The starting design is a 123-residue nanobody (VHH), modelled against a largely helical patch of a DUF1788 domain-containing protein from Methanomicrobia.

Target sequence: MKLEERLELLKEELQKEDFLKARGLGNEVPFWIFDYPPEKELLVRDTITKVIPALEKKSIQVLEIDLYDVCLEILEKKISAEKIGSFEGNKGSDELLKKLKLMLKPDILKNAIQQKMNENDGFQLIFLTGVGKAWPMVRSHSVLNNLQPLLGNIPLVTFYPGKYSGFDLSLFGKFRDANYYRAFRLINTDNVSQS

Starting nanobody: QVQLQESGGGLVQPGGSLRLSCAASGFTGDTLFSSWVRQAPGEGREWVSDIGWILGEKFYADSVKGRFTIARDNVKNTLYLLMDSLKSDDTAVYYCARLTLELGGEPTLTFHWGQGTQVTVSS

Structure prediction before any mutation:
Amino acid sequence: MKLEERLELLKEELQKEDFLKARGLGNEVPFWIFDYPPEKELLVRDTITKVIPALEKKSIQVLEIDLYDVCLEILEKKISAEKIGSFEGNKGSDELLKKLKLMLKPDILKNAIQQKMNENDGFQLIFLTGVGKAWPMVRSHSVLNNLQPLLGNIPLVTFYPGKYSGFDLSLFGKFRDANYYRAFRLINTDNVSQS
Amino acid sequence: QVQLQESGGGLVQPGGSLRLSCAASGFTGDTLFSSWVRQAPGEGREWVSDIGWILGEKFYADSVKGRFTIARDNVKNTLYLLMDSLKSDDTAVYYCARLTLELGGEPTLTFHWGQGTQVTVSS
Repeated sequence: MKLEERLELLKEELQKEDFLKARGLGNEVPFWIFDYPPEKELLVRDTITKVIPALEKKSIQVLEIDLYDVCLEILEKKISAEKIGSFEGNKGSDELLKKLKLMLKPDILKNAIQQKMNENDGFQLIFLTGVGKAWPMVRSHSVLNNLQPLLGNIPLVTFYPGKYSGFDLSLFGKFRDANYYRAFRLINTDNVSQS
Repeated sequence: QVQLQESGGGLVQPGGSLRLSCAASGFTGDTLFSSWVRQAPGEGREWVSDIGWILGEKFYADSVKGRFTIARDNVKNTLYLLMDSLKSDDTAVYYCARLTLELGGEPTLTFHWGQGTQVTVSS
């Protein structure tokens, strides 16, 4: 199935009661990955901007969590606490990069995402976006592993610029990210090969 | 081309007010902070005020608290400094600065500086 066809099915698949209620999953978590070719990022983003209002018209509230925006918010808070002037001057880029990575540790990201969830009520569905822009500062599998205990039965759809085989994550189709067994591929397209 | 252009400086009497603006263009990275920094003749730079571009948190040097207000307009990509109750000690060249996160390999933080606008408070 072509990406465009998978995108057209999003609105219909995401309104299904069995999906929203996490039915038929047994003991598994309702984590879904929508993988897509990285060069189609703008098409996927445009589709998301249309799907969310369409779901909201059907009384399905979506919380979008852009991982990169979360990273920027964390950095703003952390840099503010150290005063912005301390980052100007003769610090080497390696030292600064180490600080950025320390500011964005998985537990800090988890807490920031939990805060966003606590500030929002009534959502039935979460979209995780911004995965491509957040790499390499943050890896999506680390985020997914840390989010699982917080979400209960609320479905999570991760929009992933790469490939997910059901077992392996491959970012941008080139970088082996991790083995990750805890998600289902949304709108599975293994039946259709594209050239 | 990355550009920061300050405007709104000038001569004002003590107790007066000015509004500084800083228009930004040509940026490709994401902005984390924008700042006003001033330098009086013969003095070092003094960080006057900072604003976070994402969350909008505002910070002020003690010397300007209660008199100056920083603001941002994300749509116009413009930074403002409202200066009230101006004193002769506020006379300086005022620079805007922008801290950006640049992607394109390893992430880096970069400071960008404007050319400055003169503020003169004279009785």

Every structure and every change in binding described here is a computed prediction, with nothing measured at the bench. Residues are numbered sequentially along each chain, without an antibody numbering scheme, and belong to the binder unless marked as the target's.

In CDR1, Asp30 hydrogen-bonds to target Tyr68 and forms a salt bridge with target Lys133, while Phe33 lies against target Glu76, Ile79, Ser80 and Ile84. The CDR2 backbone hydrogen-bonds to target Glu76. CDR3 spreads nonpolar side chains over target residues including Tyr68, Ile84, Phe87, Leu100 and Met137, and framework residues Arg45, Trp47 and Trp113 meet target Glu88. Each step mutates the running best, which at first is this design.

Problem: Is the variant with Gly52 to His, Phe59 to Asn and Leu103 to Trp predicted to bind less or more avidly than the running best?

Solution: Far less avidly. Beforehand, Gly52 grazes target Glu76, Phe59 rests on target Ser80 and Leu103 on target Tyr68. The variant cannot be placed reliably on the target, and this step alone cannot say which mutation is responsible.

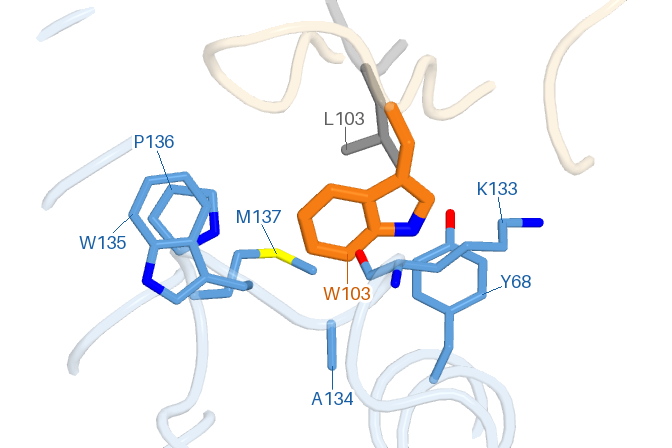
Leu103 to Trp, overlaid on the earlier pose near target Tyr68 and Lys133 through Met137, with the old side chain gray, the new one orange and target residues blue. Dashes in these pictures mark polar contacts in a single prediction; the description keeps to bonds found in a majority of the models.

Problem: Could Gly52 to Phe cost the binder some of its predicted grip?

Solution: Yes, the modelled grip loosens greatly. Gly52 sits at the edge of target Glu76, and with Phe there no dependable binding arrangement emerges. A ring probably crowds the spot where the CDR2 backbone approaches that glutamate, which could also apply to His52 in the previous step.

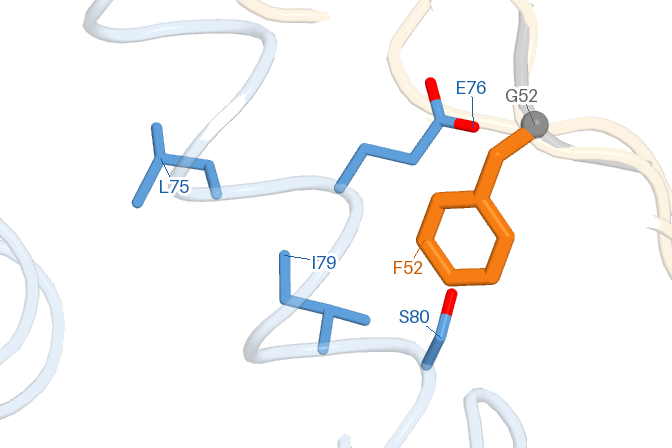
Gly52 to Phe, overlaid on the earlier pose beside target Leu75, Glu76, Ile79 and Ser80.

Problem: Where does the variant with Glu57 to Asn and Leu103 to Thr land relative to the running best?

Solution: Above it in the prediction, and both mutations carry forward. Glu57 only brushes target Glu76 and Ser80, whereas Asn57 makes a backbone hydrogen bond to that glutamate. Thr103 keeps the contact with target Tyr68. Removing a negative charge near an acidic residue may help, though neither mutation is tested alone.

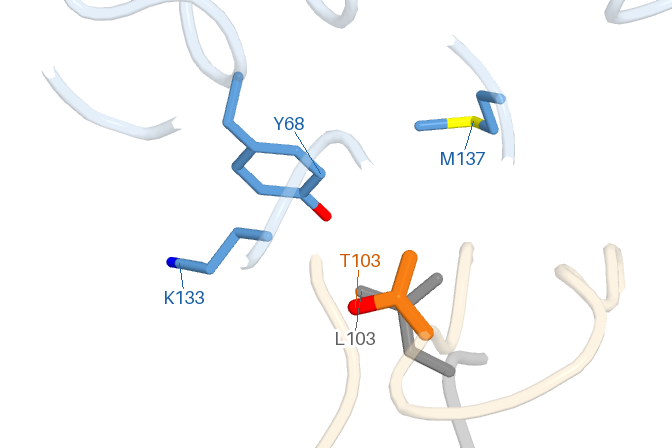
Leu103 to Thr beside target Tyr68, Lys133 and Met137.

Problem: Would Phe111 to Gln be expected to give a better binder?

Solution: No, a roughly equivalent one, so Phe111 stays. Its ring, in CDR3, lies against target Ile84, Phe87 and Glu88, while Gln111 finds no lasting partner. Trp47 gains a contact with target Lys83, so either that compensates or the ring contributes little.

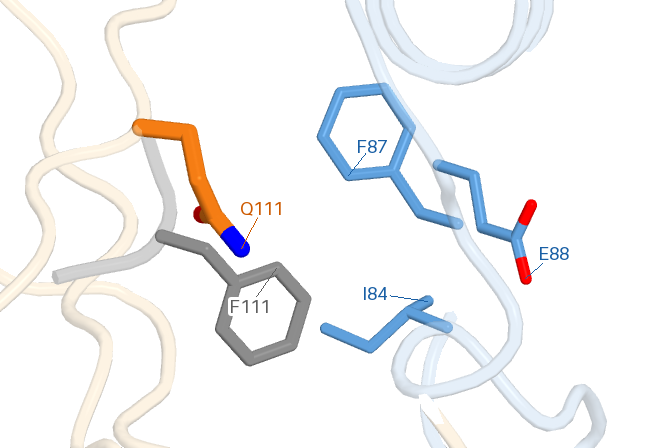
Phe111 to Gln near target Ile84, Phe87 and Glu88.

Problem: Does Asp30 to Met with Leu32 to Asn help or hurt predicted binding?

Solution: It hurts badly. In the running best, Asp30 hydrogen-bonds to target Tyr68 and touches target Leu72, and Leu32 skims target Leu72, Leu75, Glu76 and Ile79. The variant has no trustworthy placement. Losing the hydrogen bond or putting an amide beside mostly nonpolar residues could each be the cause.

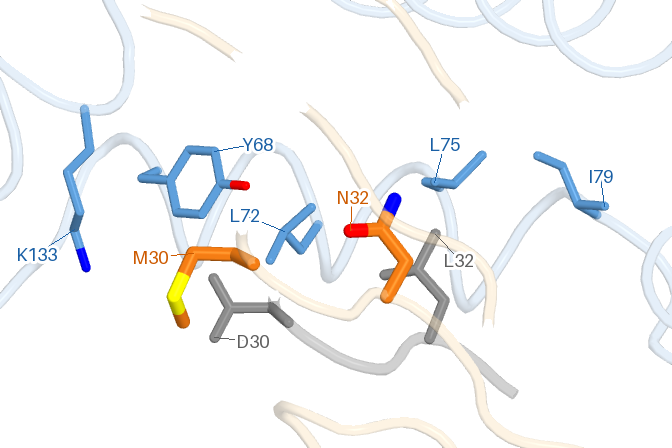
Asp30 to Met and Leu32 to Asn, with target Tyr68, Leu72, Leu75, Ile79 and Lys133.

Problem: With Phe33 to His, Glu106 to Leu and Leu109 to Tyr, is the nanobody predicted to bind less or more avidly?

Solution: Much less avidly. Phe33 had covered target Glu76, Ile79 and Ile84, Glu106 had just reached target Leu97, and Leu109 had leaned on target Phe87 and Leu100. The new complex is too uncertain for its contacts to identify a culprit.

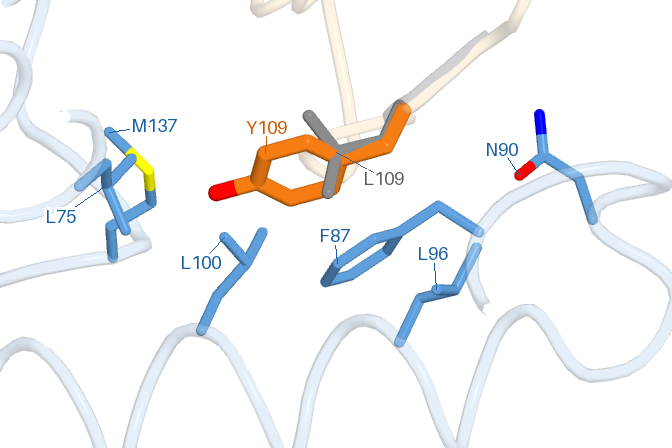
Leu109 to Tyr, overlaid on the earlier pose among target Phe87, Leu96, Leu100 and Met137.

Problem: Could Phe33 to His alone weaken the binder's grip?

Solution: No, the predicted grip tightens, and His33 joins the running best. Histidine still lies against target Glu76 and Ile79, meets target Ser80 in place of Ile84, and hydrogen-bonds to the backbone of target Glu76, which a phenyl ring cannot do. That bond plausibly outweighs Leu109 losing touch with target Leu100. The previous loss therefore seems to involve Leu106, Tyr109 or the combination.

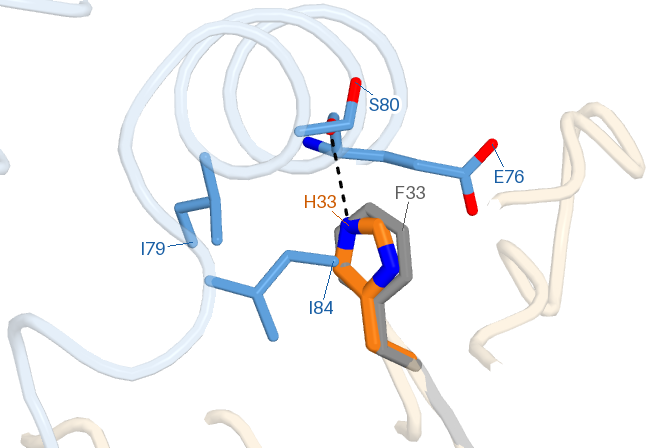
Phe33 to His beside target Glu76, Ile79, Ser80 and Ile84.

Problem: Where does the prediction put Asp30 to Leu with Phe111 to Trp, relative to the running best?

Solution: Far below it. Leu30 still touches target Tyr68 but gives up the hydrogen bond and the contact with target Leu72. Trp111 meets target Ile84 instead of Phe87 and Glu88, and both His33 and Leu99 come away from target Ile79. Either mutation could be responsible.

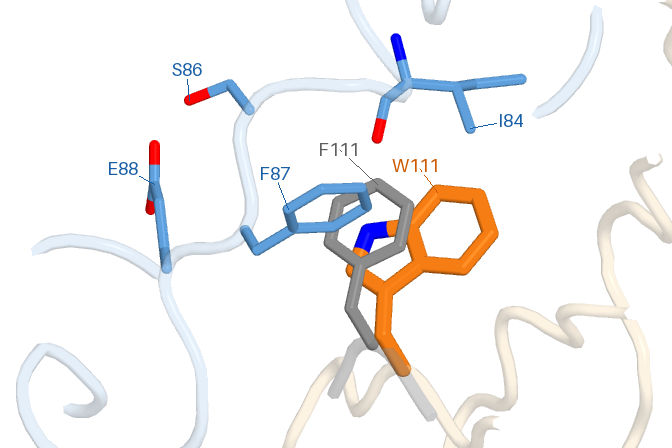
Phe111 to Trp near target Ile84, Ser86, Phe87 and Glu88.

Problem: Would ordering His33 to Asn with Glu106 to Tyr give a better binder?

Solution: No, one predicted to be far worse. Asn33 hardly reaches target Glu76 and Ile79, losing the histidine's packing and hydrogen bond. Tyr106 gains contacts with target Ser93 and Leu97 and a hydrogen bond to target Asp94. Hydrogen bonds around CDR2 rearrange, and Pro107 leaves target Met137. The added contacts may simply fail to replace what His33 supplies, although the two effects are not separated.

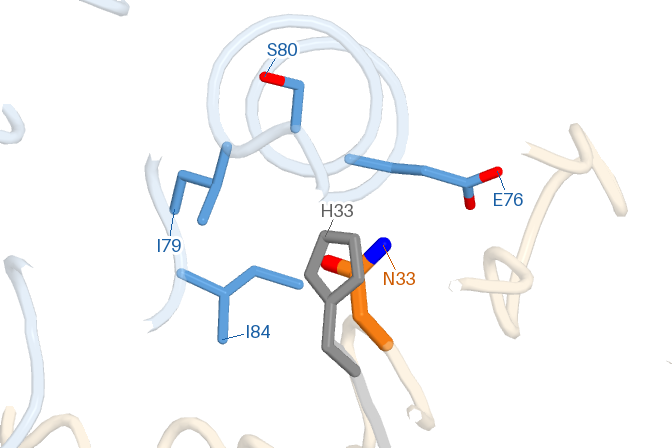
His33 to Asn beside target Glu76, Ile79, Ser80 and Ile84.

Problem: Does Thr103 to Val help or hurt?

Solution: Neither, as computed, so Thr103 stays. These similarly shaped side chains both rest on target Tyr68, suggesting that the threonine hydroxyl adds little.

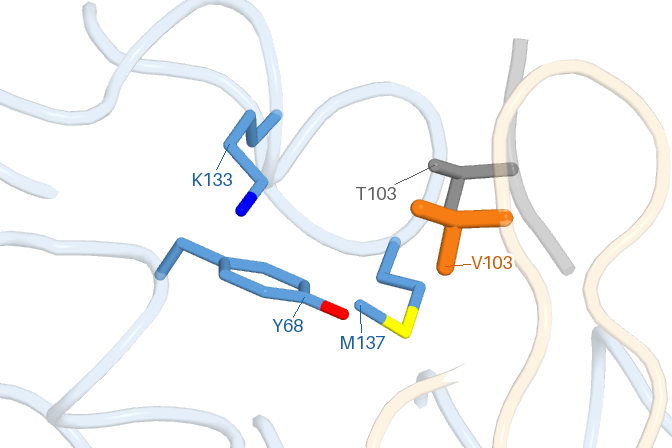
Thr103 to Val beside target Tyr68, Lys133 and Met137.

Problem: Is the variant with Glu102 to Asp, Thr103 to Val and Phe111 to Leu expected to bind less or more avidly?

Solution: More avidly, and all three mutations carry forward. Residue 102 has no stable target contact in either form. Val103 reaches target Lys133 and Met137 as well as Tyr68. Leu111 keeps target Phe87 and exchanges target Glu88 for Ile84, which Trp47 lets go. Better matching of nonpolar surfaces is a reasonable explanation. Val103 alone made no clear difference, so the gain appears to need at least one of its companions.

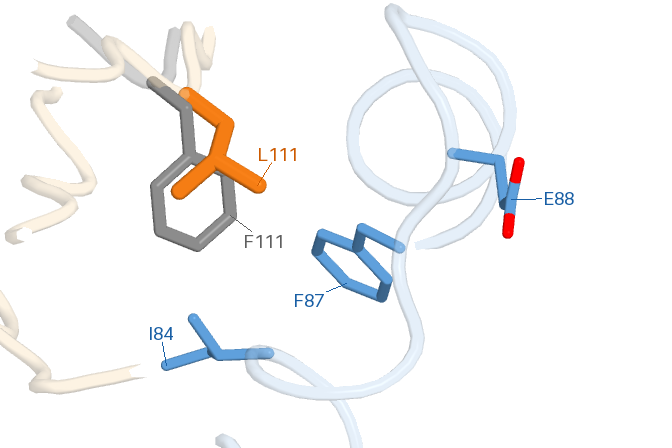
Phe111 to Leu near target Ile84, Phe87 and Glu88.

Problem: Could Ile54 to Arg with Gly105 to Arg cost the binder some grip?

Solution: No, the modelled grip stays about as before, and neither is kept. Arg54 preserves the contact with target Leu72 and the backbone bond to target Glu76, adding a salt bridge to target Asp69. Gly105 had grazed target Pro136, while Arg105 holds nothing steadily. The salt bridge may bring little because water competes for exposed charges.

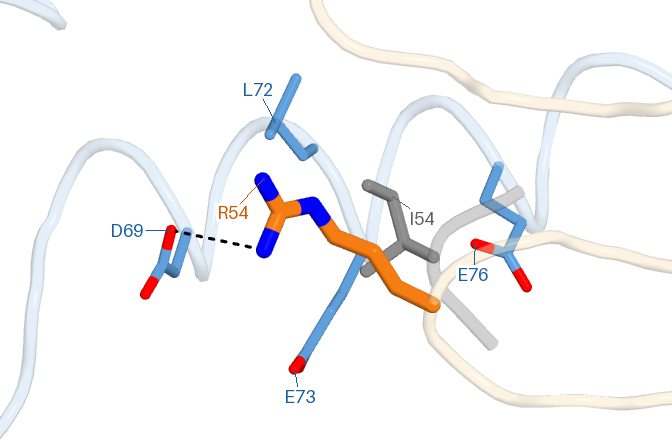
Ile54 to Arg with target Asp69, Leu72, Glu73 and Glu76.

Problem: Where does the combination of Gly104 to Ser, Glu106 to Gly and Pro107 to Val land?

Solution: On par in the prediction, leaving the running best unchanged. CDR3 positions 104 and 106 lack persistent target contacts before and after, and Val107 takes over the proline's place on target Pro136 and Met137. This stretch seems fairly tolerant, even though His33 loses contact with target Ile79.

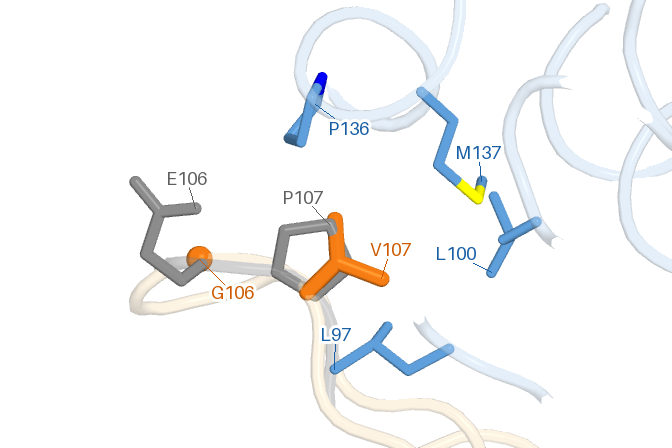
Pro107 to Val and Glu106 to Gly, with target Leu97, Leu100, Pro136 and Met137.

Problem: Would Leu55 to Lys with Leu101 to Ala be expected to give a better binder?

Solution: No, a much worse one. Leu55 spans target Glu73, Glu76 and Lys77, but Lys55 retains only target Glu76, despite a charge that might seem suited to two glutamates. Ala101 loses the leucine's contact with target Met137. New contacts from Ile54 and Gly105 come with losses at His33 and Pro107. Reduced packing at either leucine position is a likely cause.

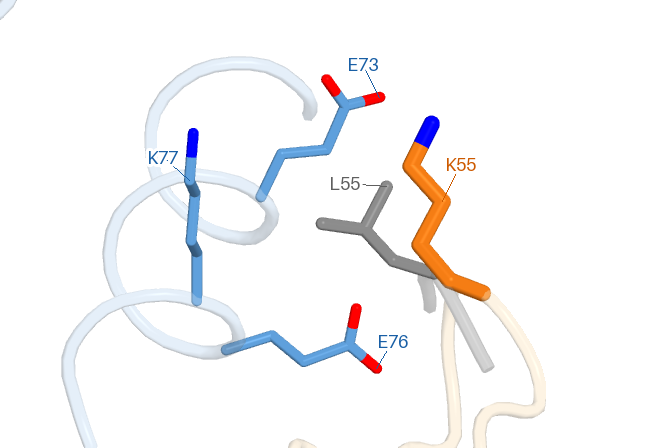
Leu55 to Lys beside target Glu73, Glu76 and Lys77.

Problem: Does Leu111 to Tyr help or hurt computed binding?

Solution: It hurts greatly. Both side chains touch target Ile84 and Phe87, so the contacts do not explain the drop. Since Phe was workable here earlier, the hydroxyl may be awkward to accommodate, but that is conjecture.

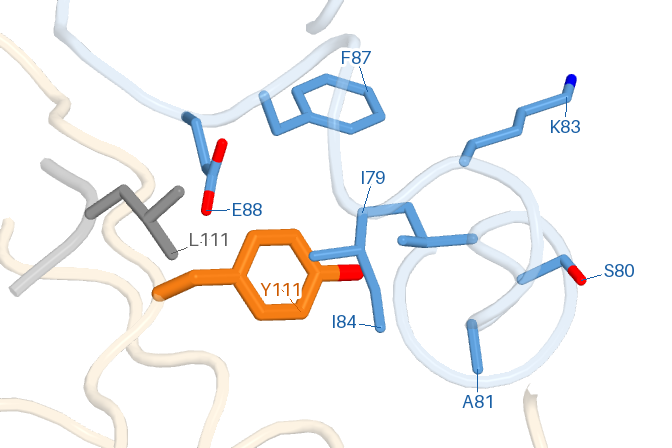
Leu111 to Tyr among target Ile79, Lys83, Ile84, Phe87 and Glu88.

Problem: With Val103 to Tyr and Pro107 to Val, is binding predicted to be less or more avid?

Solution: Less avid. Tyr103 stays on target Tyr68 and hydrogen-bonds to the backbone of target Lys133, but loses the valine's packing against target Lys133 and Met137. Val107 keeps target Pro136 and Met137, and Glu106 gains a hydrogen bond to target Ser93. Because Val107 was tolerated in another combination, suspicion falls on the bulky tyrosine.

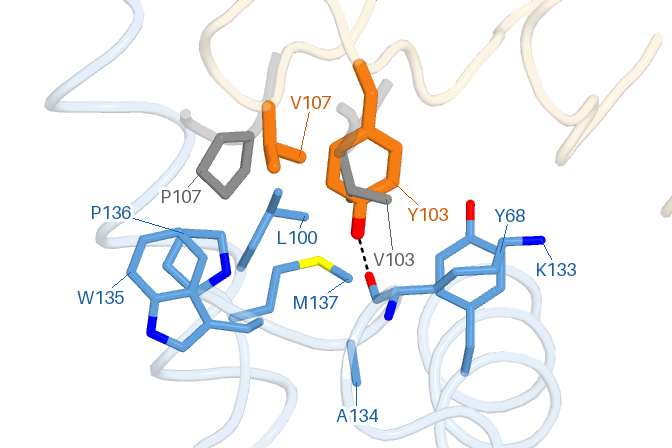
Val103 to Tyr and Pro107 to Val, with target Tyr68, Leu100 and Lys133 through Met137.

Problem: Could Ser35 to Ile with Phe59 to Tyr cost the binder some of its hold?

Solution: Yes, the predicted hold loosens. Ile35 in CDR1 presses on target Ile84, which serine scarcely reached, but Tyr59 loses the phenylalanine's contact with target Ala81. Target Ile79 gains Leu109 while losing His33 and Leu99. One or both mutations may disturb the surrounding fit.

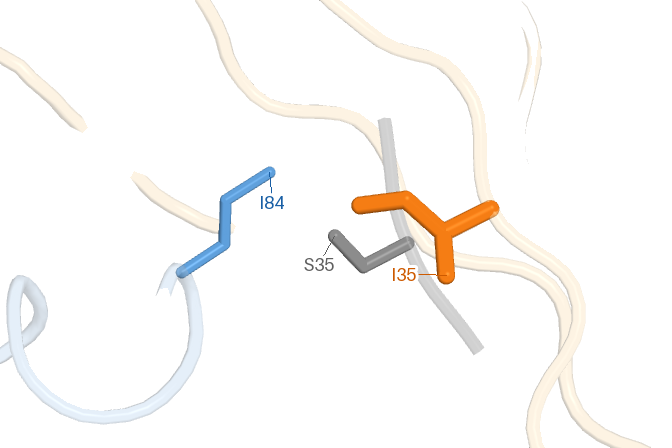
Ser35 to Ile beside target Ile84.

The best design overall carries Phe33 to His, Glu57 to Asn, Glu102 to Asp, Leu103 to Val and Phe111 to Leu. It is predicted to bind far better than the start, with a confidently modelled interface.

Final sequence: QVQLQESGGGLVQPGGSLRLSCAASGFTGDTLHSSWVRQAPGEGREWVSDIGWILGNKFYADSVKGRFTIARDNVKNTLYLLMDSLKSDDTAVYYCARLTLDVGGEPTLTLHWGQGTQVTVSS

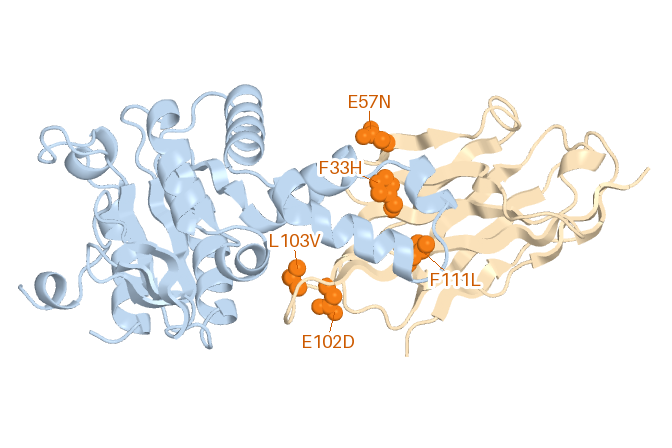
The whole final complex, with the target pale blue, the binder pale orange and the side chains that differ from the start as orange spheres.

The predictions favor a binder that combines hydrogen bonds around target Glu76 with close nonpolar packing. The backbone at Trp53, Ile54 and Leu55 bonds to that glutamate, with glycine at 52 and a neutral residue at 57 nearby. Position 33 does best with a ring that can also hydrogen-bond, and histidine there is the only gain traced to a single mutation. Asp30 supplies a further hydrogen bond to target Tyr68.

Around these polar contacts, the favored side chains are aliphatic and moderate in size: Leu55 along target Glu73 to Lys77, Leu99 on target Ile79 and Ile84, Leu101, Val103 and Pro107 around target Met137, Leu109 on target Leu96, Leu97 and Leu100, and Leu111 on target Ile84 and Phe87.

The clearest things to avoid are a bulky ring at 52 and tyrosine at 111. Evidence from combined mutations also argues, less firmly, against large aromatics at 103 and against replacing Asp30, His33, Leu55, Phe59, Leu101 or Leu109. An extra salt bridge or hydrogen bond does not by itself ensure better predicted binding, especially when existing packing is lost along the way.